Client: Which surface of the target does this minibinder cover?

Consultant: The target is the hydrogenase maturation factor HypA from Calditrichota. The binder pairs backbone to backbone with a strand near its C-terminus and covers the neighbouring N-terminal helix. All structures and outcomes here are computed, so experiments could show different effects.

Target: MHEMSIAMNIVDIAVQTAQKNGAHKINSITVEIGALSGVVPEALEFCFEAATKETMAEGCRLEIVYLKAQAECSACGFKFETDQFLNLCPQCGEQVFAAGGQQLQVKAINVD

Starting binder: REIELRVRFYFFYPSPDDPVVIGVEEDEDGDKPEPLVVVYPDDVDDEEEAERIVEEALRELGLL

A model of the two together, with the target as the first chain:
Amino acid sequence: MHEMSIAMNIVDIAVQTAQKNGAHKINSITVEIGALSGVVPEALEFCFEAATKETMAEGCRLEIVYLKAQAECSACGFKFETDQFLNLCPQCGEQVFAAGGQQLQVKAINVD
Amino acid sequence: REIELRVRFYFFYPSPDDPVVIGVEEDEDGDKPEPLVVVYPDDVDDEEEAERIVEEALRELGLL
């Protein structure tokens, strides 16, 4: 997984957006990360510090919203949230595959 | 002040360890949003293969 490349692209998008809106300092960047995206929040945070250096985003907060995936058992209809792709239904024990939870989204930036 | 964004990253794995990452700006009025950013796997040297992989990814996502 290329968390550094992802962090650099997030910062580049944030900087471009701030510039288009006449801003020169970014205070925070808000990102949603799904549990099944394959992106590790802690790794992204680490890469983000390096990616922001010498940009208008240097020193900004990375705000992460972590989202679990959703599963619905086809045998009994039970719905639950999960951070695993393959599950056993807590109600009936059948195999259930999660749906969704693969998001990585840049939702907002806060600027001066 | 807060500025809202509509950027979503999609991941496709032509090999287990090295995904194609596609950043897309989701346009409320657009029927066919364009890719904003593409991060290619390190192992793809062939431009035609790279284009085919991206086209497949976009089609899977309904962006094409």

Substitutions always refer to the binder, and each design is compared with the parent sequence, the best so far.

Client: Phe9, in the second strand, contacts target Ile10, Ile13 and Leu104, while loop residue Pro19 touches target Met1. How does p.Phe9Tyr/p.Pro19Glu compare?

Consultant: It falls far short in predicted affinity. No reliable bound arrangement emerges, so the contacts cannot show which substitution is responsible.

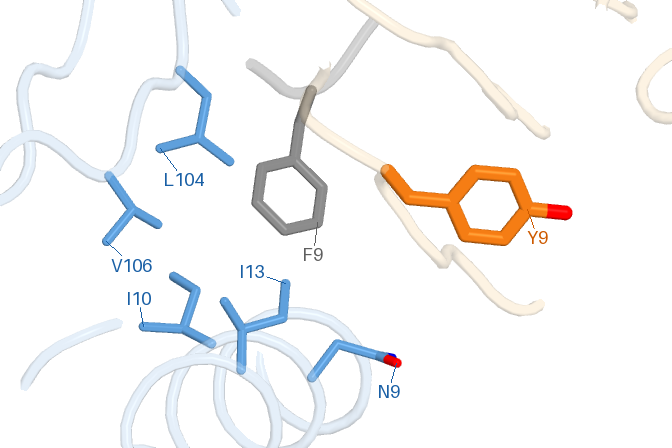
p.Phe9Tyr overlaid on the parent's pose near target Ile10, Ile13 and Leu104, with the old side chain gray, the new orange and target residues blue. Here and below, any dashes link polar atoms that lie close in one sampled model; the text goes by what most predictions agree on, which may be fewer bonds.

Client: Val37, in the fourth strand, rests against target Asn9 and Ile13. Is binding enhanced by p.Val37Gly?

Consultant: Yes, in the prediction, and this becomes the parent. Gly37 only grazes Asn9, while binder Leu5 gains contact with target Ile109. Removing the side chain may let the binder settle better against the helix.

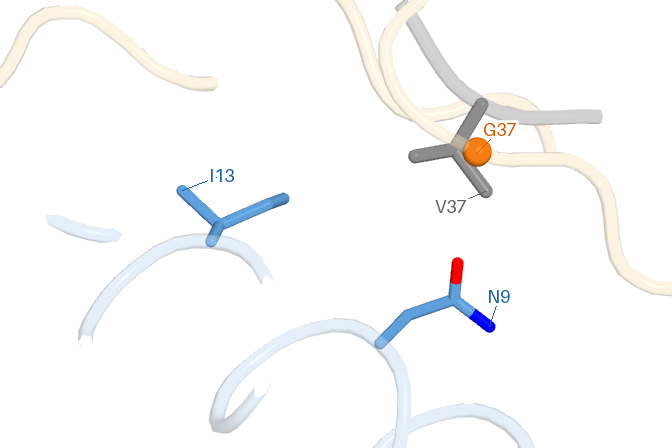
p.Val37Gly beside target Asn9 and Ile13.

Client: Phe9 now also touches target Asn9, and loop residue Asp18 hydrogen-bonds to target His2. Is p.Phe9Tyr/p.Asp18Glu tighter or looser?

Consultant: Looser, as modelled. Glu18 keeps the His2 bond. Tyr9 hydrogen-bonds to Asn9 but leaves Ile13, and binder Leu5 and Arg8 lose some strand contacts. That lost packing may outweigh the new bond, though neither substitution is isolated.

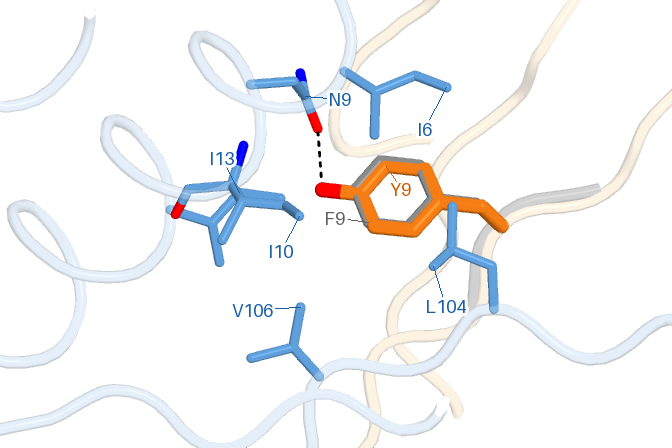
p.Phe9Tyr among target Asn9, Ile10, Ile13 and Leu104.

Client: Gly23, in the third strand, has no lasting target contact; binder Val39, in the fourth, touches target His2 and Ser5. What's the verdict on p.Gly23Ala/p.Val39Ile?

Consultant: Favourable: predicted binding improves, and both are carried forward. Ile39 additionally reaches target Ile6 and Asn9, Ala23 brushes Ile13, and binder Pro19 gains a backbone hydrogen bond to His2. The slightly larger side chains plausibly fill space along the helix.

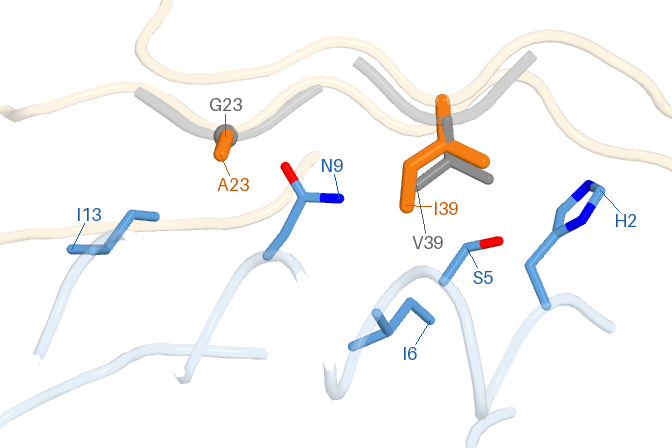
p.Gly23Ala/p.Val39Ile facing target His2, Ser5, Ile6, Asn9 and Ile13.

Client: Arg1, opening the first strand, hydrogen-bonds to the backbones of target Asn21 and Val111; Arg8, in the second, contacts target Gln103 and Gln105. Does p.Arg1Tyr/p.Arg8Leu enhance binding?

Consultant: No, predicted binding drops sharply. Tyr1 preserves those bonds, but Leu8 loses Gln103, and binder Leu5 loses target Ala108 and Ile109. Leucine may suit the polar glutamines poorly, yet binder Tyr10 and Phe11 gain contacts, so the cause is unclear.

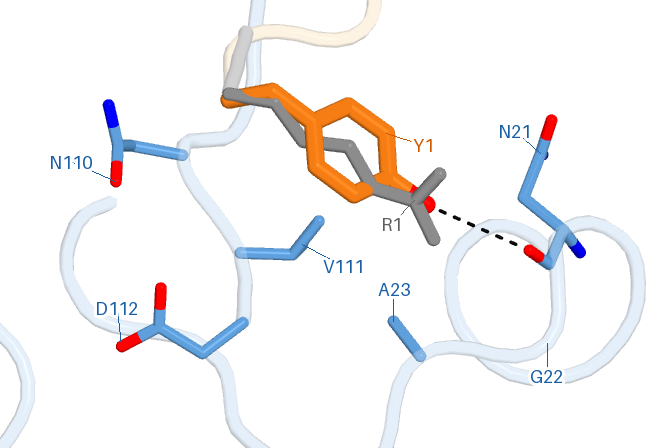
p.Arg1Tyr near target Asn21 and Val111.

Client: Gly37 grazes target Asn9, and Ile39 lies along target His2, Ser5, Ile6 and Asn9. How does p.Gly37Val/p.Ile39Val compare?

Consultant: Its computed affinity is far lower. Val37 presses on Asn9 and Ile13 again, Val39 merely skims Asn9, and binder Leu36 loses Ile13. Valine at 37 may hold the sheet off the helix, and Ala23 evidently cannot compensate for both reversions.

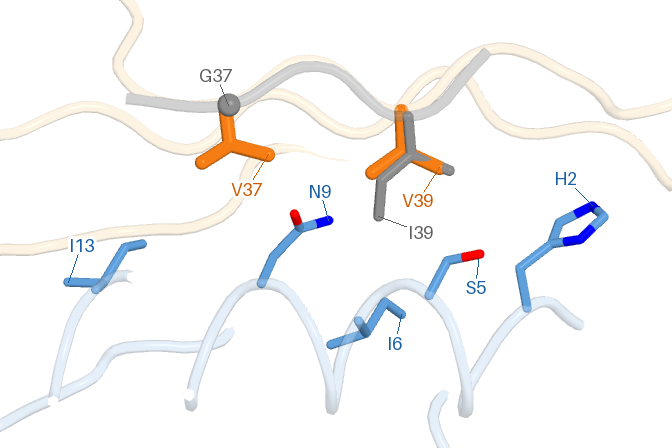
p.Gly37Val/p.Ile39Val opposite target His2, Ser5, Ile6, Asn9 and Ile13.

Client: Loop residue Asp17 makes a backbone hydrogen bond with target Met1. Is binding enhanced by p.Asp17Glu?

Consultant: No, it is predicted to be essentially unaltered. Glu17 loses the bond and hardly touches Met1, suggesting this contact contributes little.

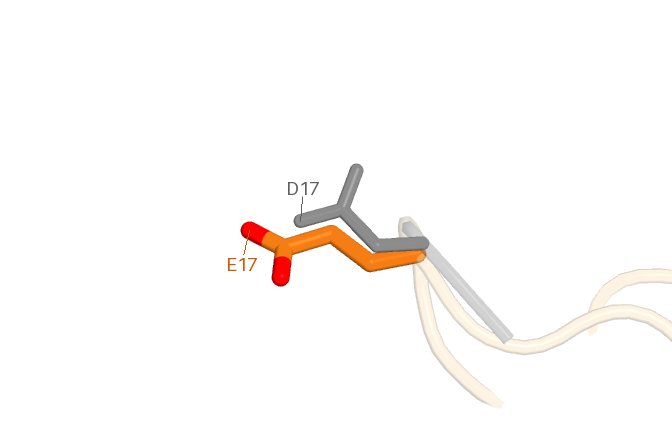
p.Asp17Glu, with no target residue close enough to draw.

Client: Phe9 currently contacts target Asn9, Ile10 and Leu104; Pro33, in the fourth strand, has no persistent contact. Is p.Phe9Tyr/p.Pro33Ile tighter or looser?

Consultant: Tighter in the model, making it the new parent. Tyr9 keeps that packing and adds hydrogen bonds to Asn9 and the Ile10 backbone. Ile33 stays off the target but may suit a strand better than proline. Tyrosine also appears in the earlier setbacks, so its value may depend on context, and neither substitution earns sole credit.

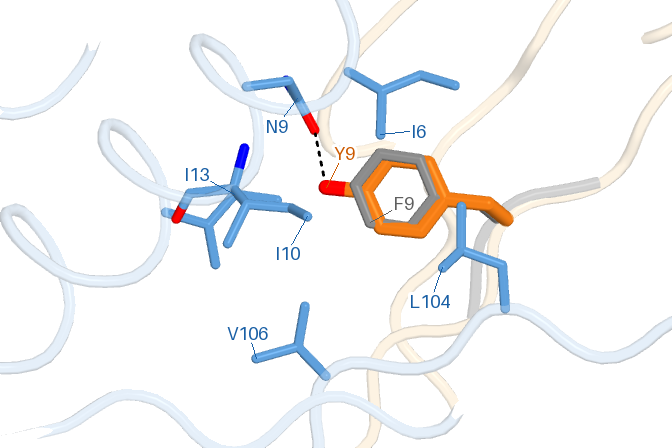
p.Phe9Tyr beside target Asn9, Ile10 and Leu104.

Client: Glu4, in the first strand, lightly touches target Lys107 and Ala108. What's the verdict on p.Glu4Asn?

Consultant: Neutral, with predicted binding about the same. Asn4 touches them just as lightly, so the negative charge seems dispensable.

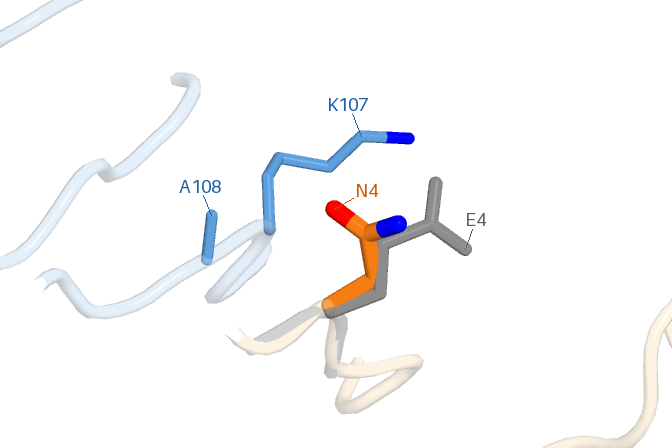
p.Glu4Asn near target Lys107 and Ala108.

Client: Leu5, between the first two strands, nestles against target Thr17, Val106, Ala108 and Ile109, pairing with the Lys107 backbone. Does p.Leu5Ile enhance binding?

Consultant: No, computed binding hardly moves. Ile5 keeps the pairing and trades Ala108 for target Ile13. Either similarly sized aliphatic side chain apparently fits.

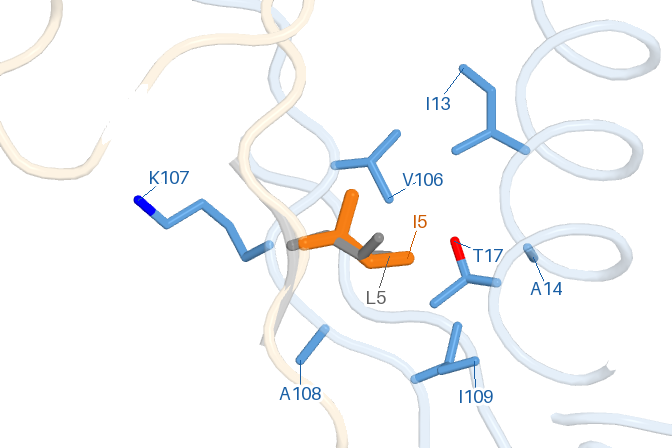
p.Leu5Ile among target Ile13, Thr17, Val106 and Ile109.

Client: Arg1 still bonds to target Asn21 and Val111. How does p.Arg1His compare?

Consultant: It closely matches the parent's predicted affinity. His1 loses the Asn21 bond but still pairs with and leans on Val111, probably the more important interaction.

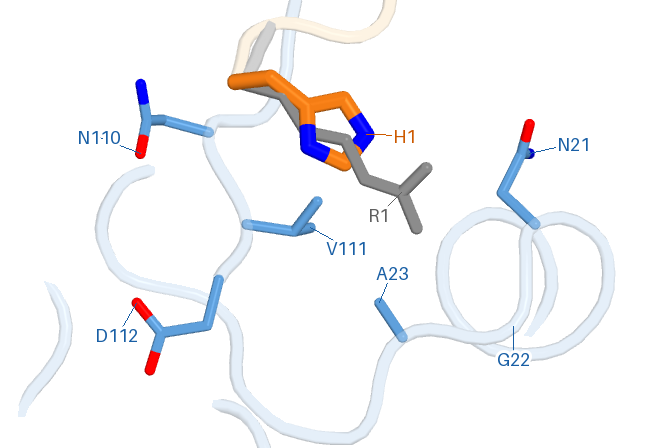
p.Arg1His beside target Asn21 and Val111.

Client: Tyr9 sits against target Asn9, Ile10 and Leu104, and Pro19 against target His2. Is binding enhanced by p.Tyr9Arg/p.Pro19Asp?

Consultant: No, it is predicted to be greatly diminished, with no dependable docking geometry. Burying arginine in a largely hydrophobic site is probably costly, but both designs replacing Pro19 with an acid lose a clear pose, so the loop may matter too.

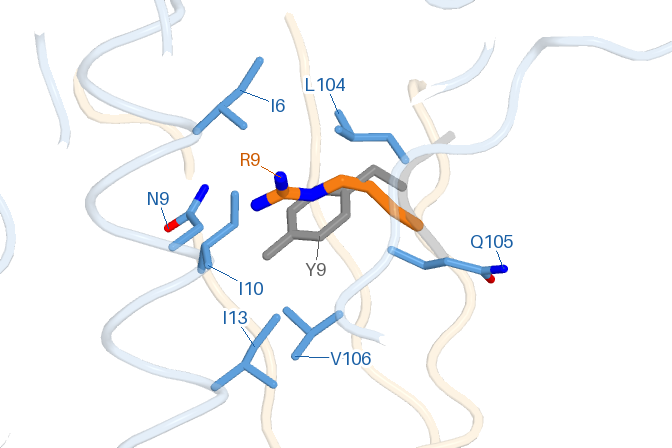
p.Tyr9Arg near target Asn9, Ile10 and Leu104.

Client: Glu2, in the first strand, rests on target Ala108. Is p.Glu2Asp tighter or looser?

Consultant: Neither; modelled affinity is similar. The shorter Asp2 hydrogen-bonds to target Asn110 instead, apparently an even exchange.

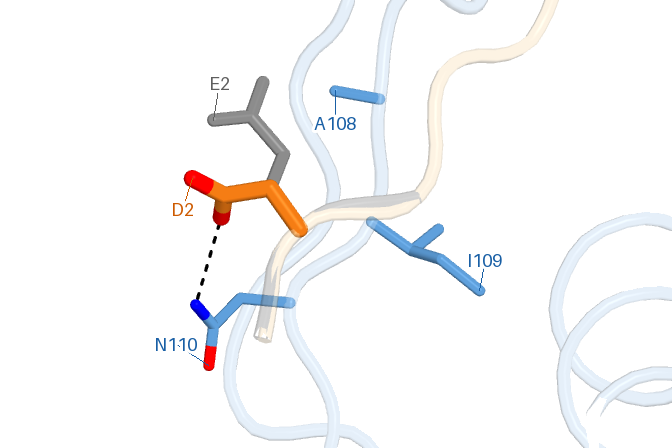
p.Glu2Asp beside target Ala108 and Asn110.

Client: Val7, in the second strand, touches target Ile13 and pairs with the backbone of target Val106. What's the verdict on p.Val7Phe?

Consultant: Unfavourable, with much weaker predicted binding. Phe7 retains both interactions and adds packing on Val106, so lost contacts do not explain it. The ring may be too bulky between helix and strand.

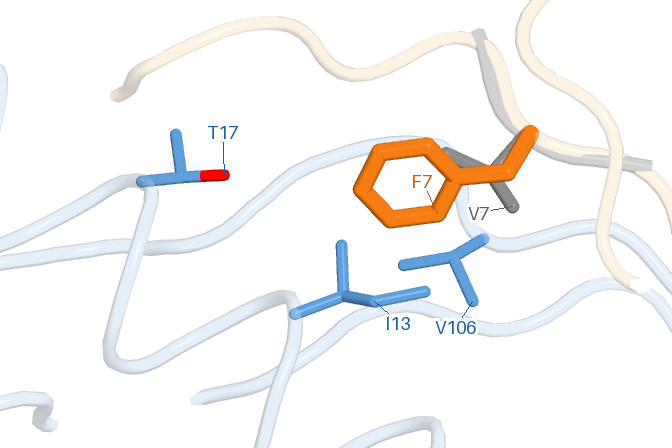
p.Val7Phe beside target Ile13 and Val106.

Client: Arg1 meets target Asn21 and Val111, and Arg8 meets target Gln103 and Gln105. Does p.Arg1His/p.Arg8Lys enhance binding?

Consultant: No, expected binding is about unchanged. His1 keeps Val111 and Lys8 keeps Gln105. Binder Tyr9 loses its bond to target Ile10, while binder Leu36 gains one to target Asn9. Since His1 alone is neutral, lysine seems an adequate long, positive replacement.

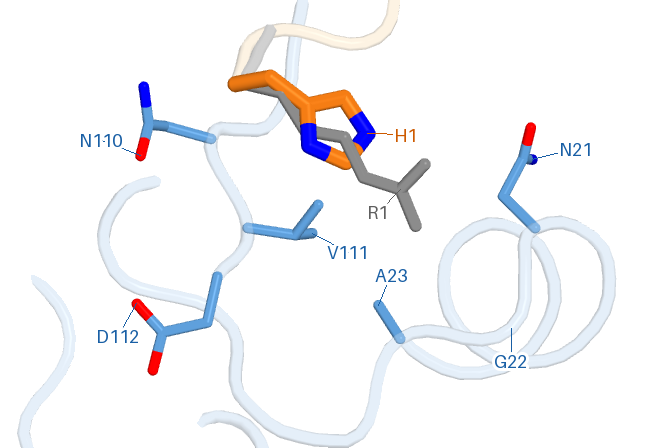
p.Arg1His near target Asn21 and Val111.

Client: Leu5 fills the space by target Thr17, Val106 and Ile109, with Arg8 on the target glutamines. How does p.Leu5Trp/p.Arg8Lys compare?

Consultant: It is far behind in predicted affinity. Trp5 additionally reaches target Ile13 and Ala14, Lys8 again keeps only Gln105, and binder Arg6 comes near the like-charged target Lys107. Lysine is tolerated in the previous design, so crowding by tryptophan is the likelier cause.

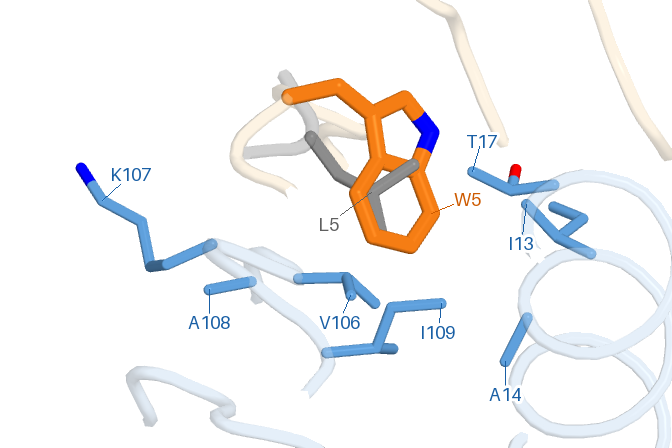
p.Leu5Trp among target Ile13, Ala14, Thr17, Val106 and Ile109.

Client: Leu5 has those same contacts, and loop residue Tyr40 just brushes target His2. Is binding enhanced by p.Leu5Asp/p.Tyr40Phe?

Consultant: No, it is diminished in the prediction. Asp5 retains only Thr17 and loses the Lys107 backbone pairing. Phe40 still brushes His2, though binder Pro19 loses its bond there and Ile39 its contact. A charge in the hydrophobic groove probably hurts, but it is not tested alone.

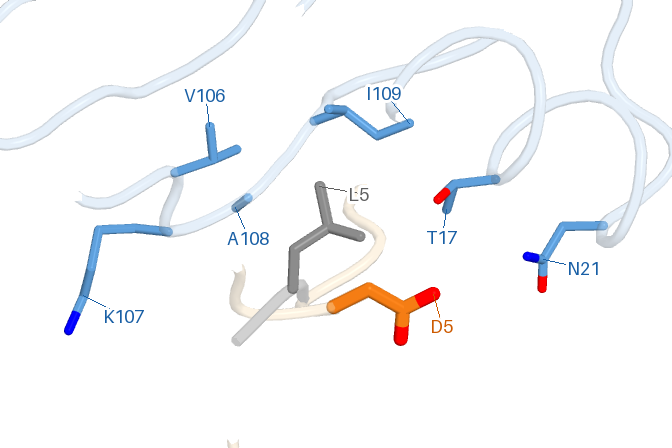
p.Leu5Asp near target Thr17, Val106, Lys107 and Ile109.

Client: Which design is best overall?

Consultant: The one carrying p.Phe9Tyr/p.Gly23Ala/p.Pro33Ile/p.Val37Gly/p.Val39Ile. It is predicted to bind far better than the starting binder, with a confidently modelled interface.

Final binder: REIELRVRYYFFYPSPDDPVVIAVEEDEDGDKIEPLGVIYPDDVDDEEEAERIVEEALRELGLL

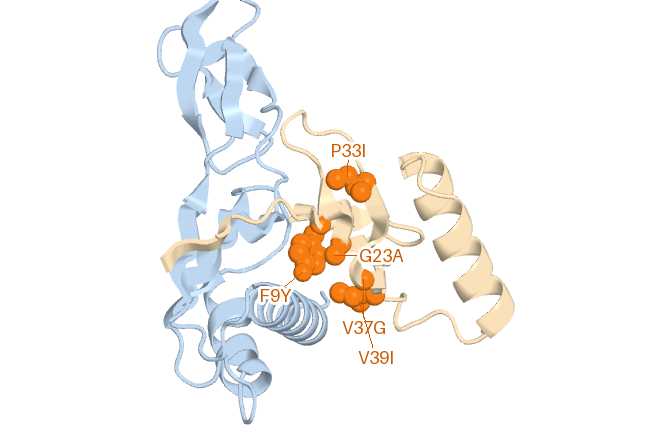
The final complex, with the target pale blue, the binder pale orange and side chains differing from the start as orange spheres.

Client: What does this target want from a binder?

Consultant: The predictions favour an extended backbone, binder positions 1, 3, 5, 7 and 9, pairing with the target strand from Val111 to Leu104. Side chains between that strand and the helix should be hydrophobic and fitted in size: isoleucine at 3, leucine or isoleucine at 5, valine at 7, and an aromatic at 9, where tyrosine can also bond to target Asn9. Binder Phe11, never varied, covers target Met1, Ile6 and Leu104.

Along the helix, they favour glycine at 37 with isoleucine at 39, and Pro19 beside target His2. Positions 1, 2, 4 and 17 tolerate the conservative or polar changes tried individually, and position 8 accepts arginine or lysine.

They argue against large rings at 5 or 7 and valine at 37. Less certainly, since these come in combinations, avoid charges at 5 or 9, acids at 19, and Tyr1 together with Leu8. Extra contacts alone do not ensure better predicted binding.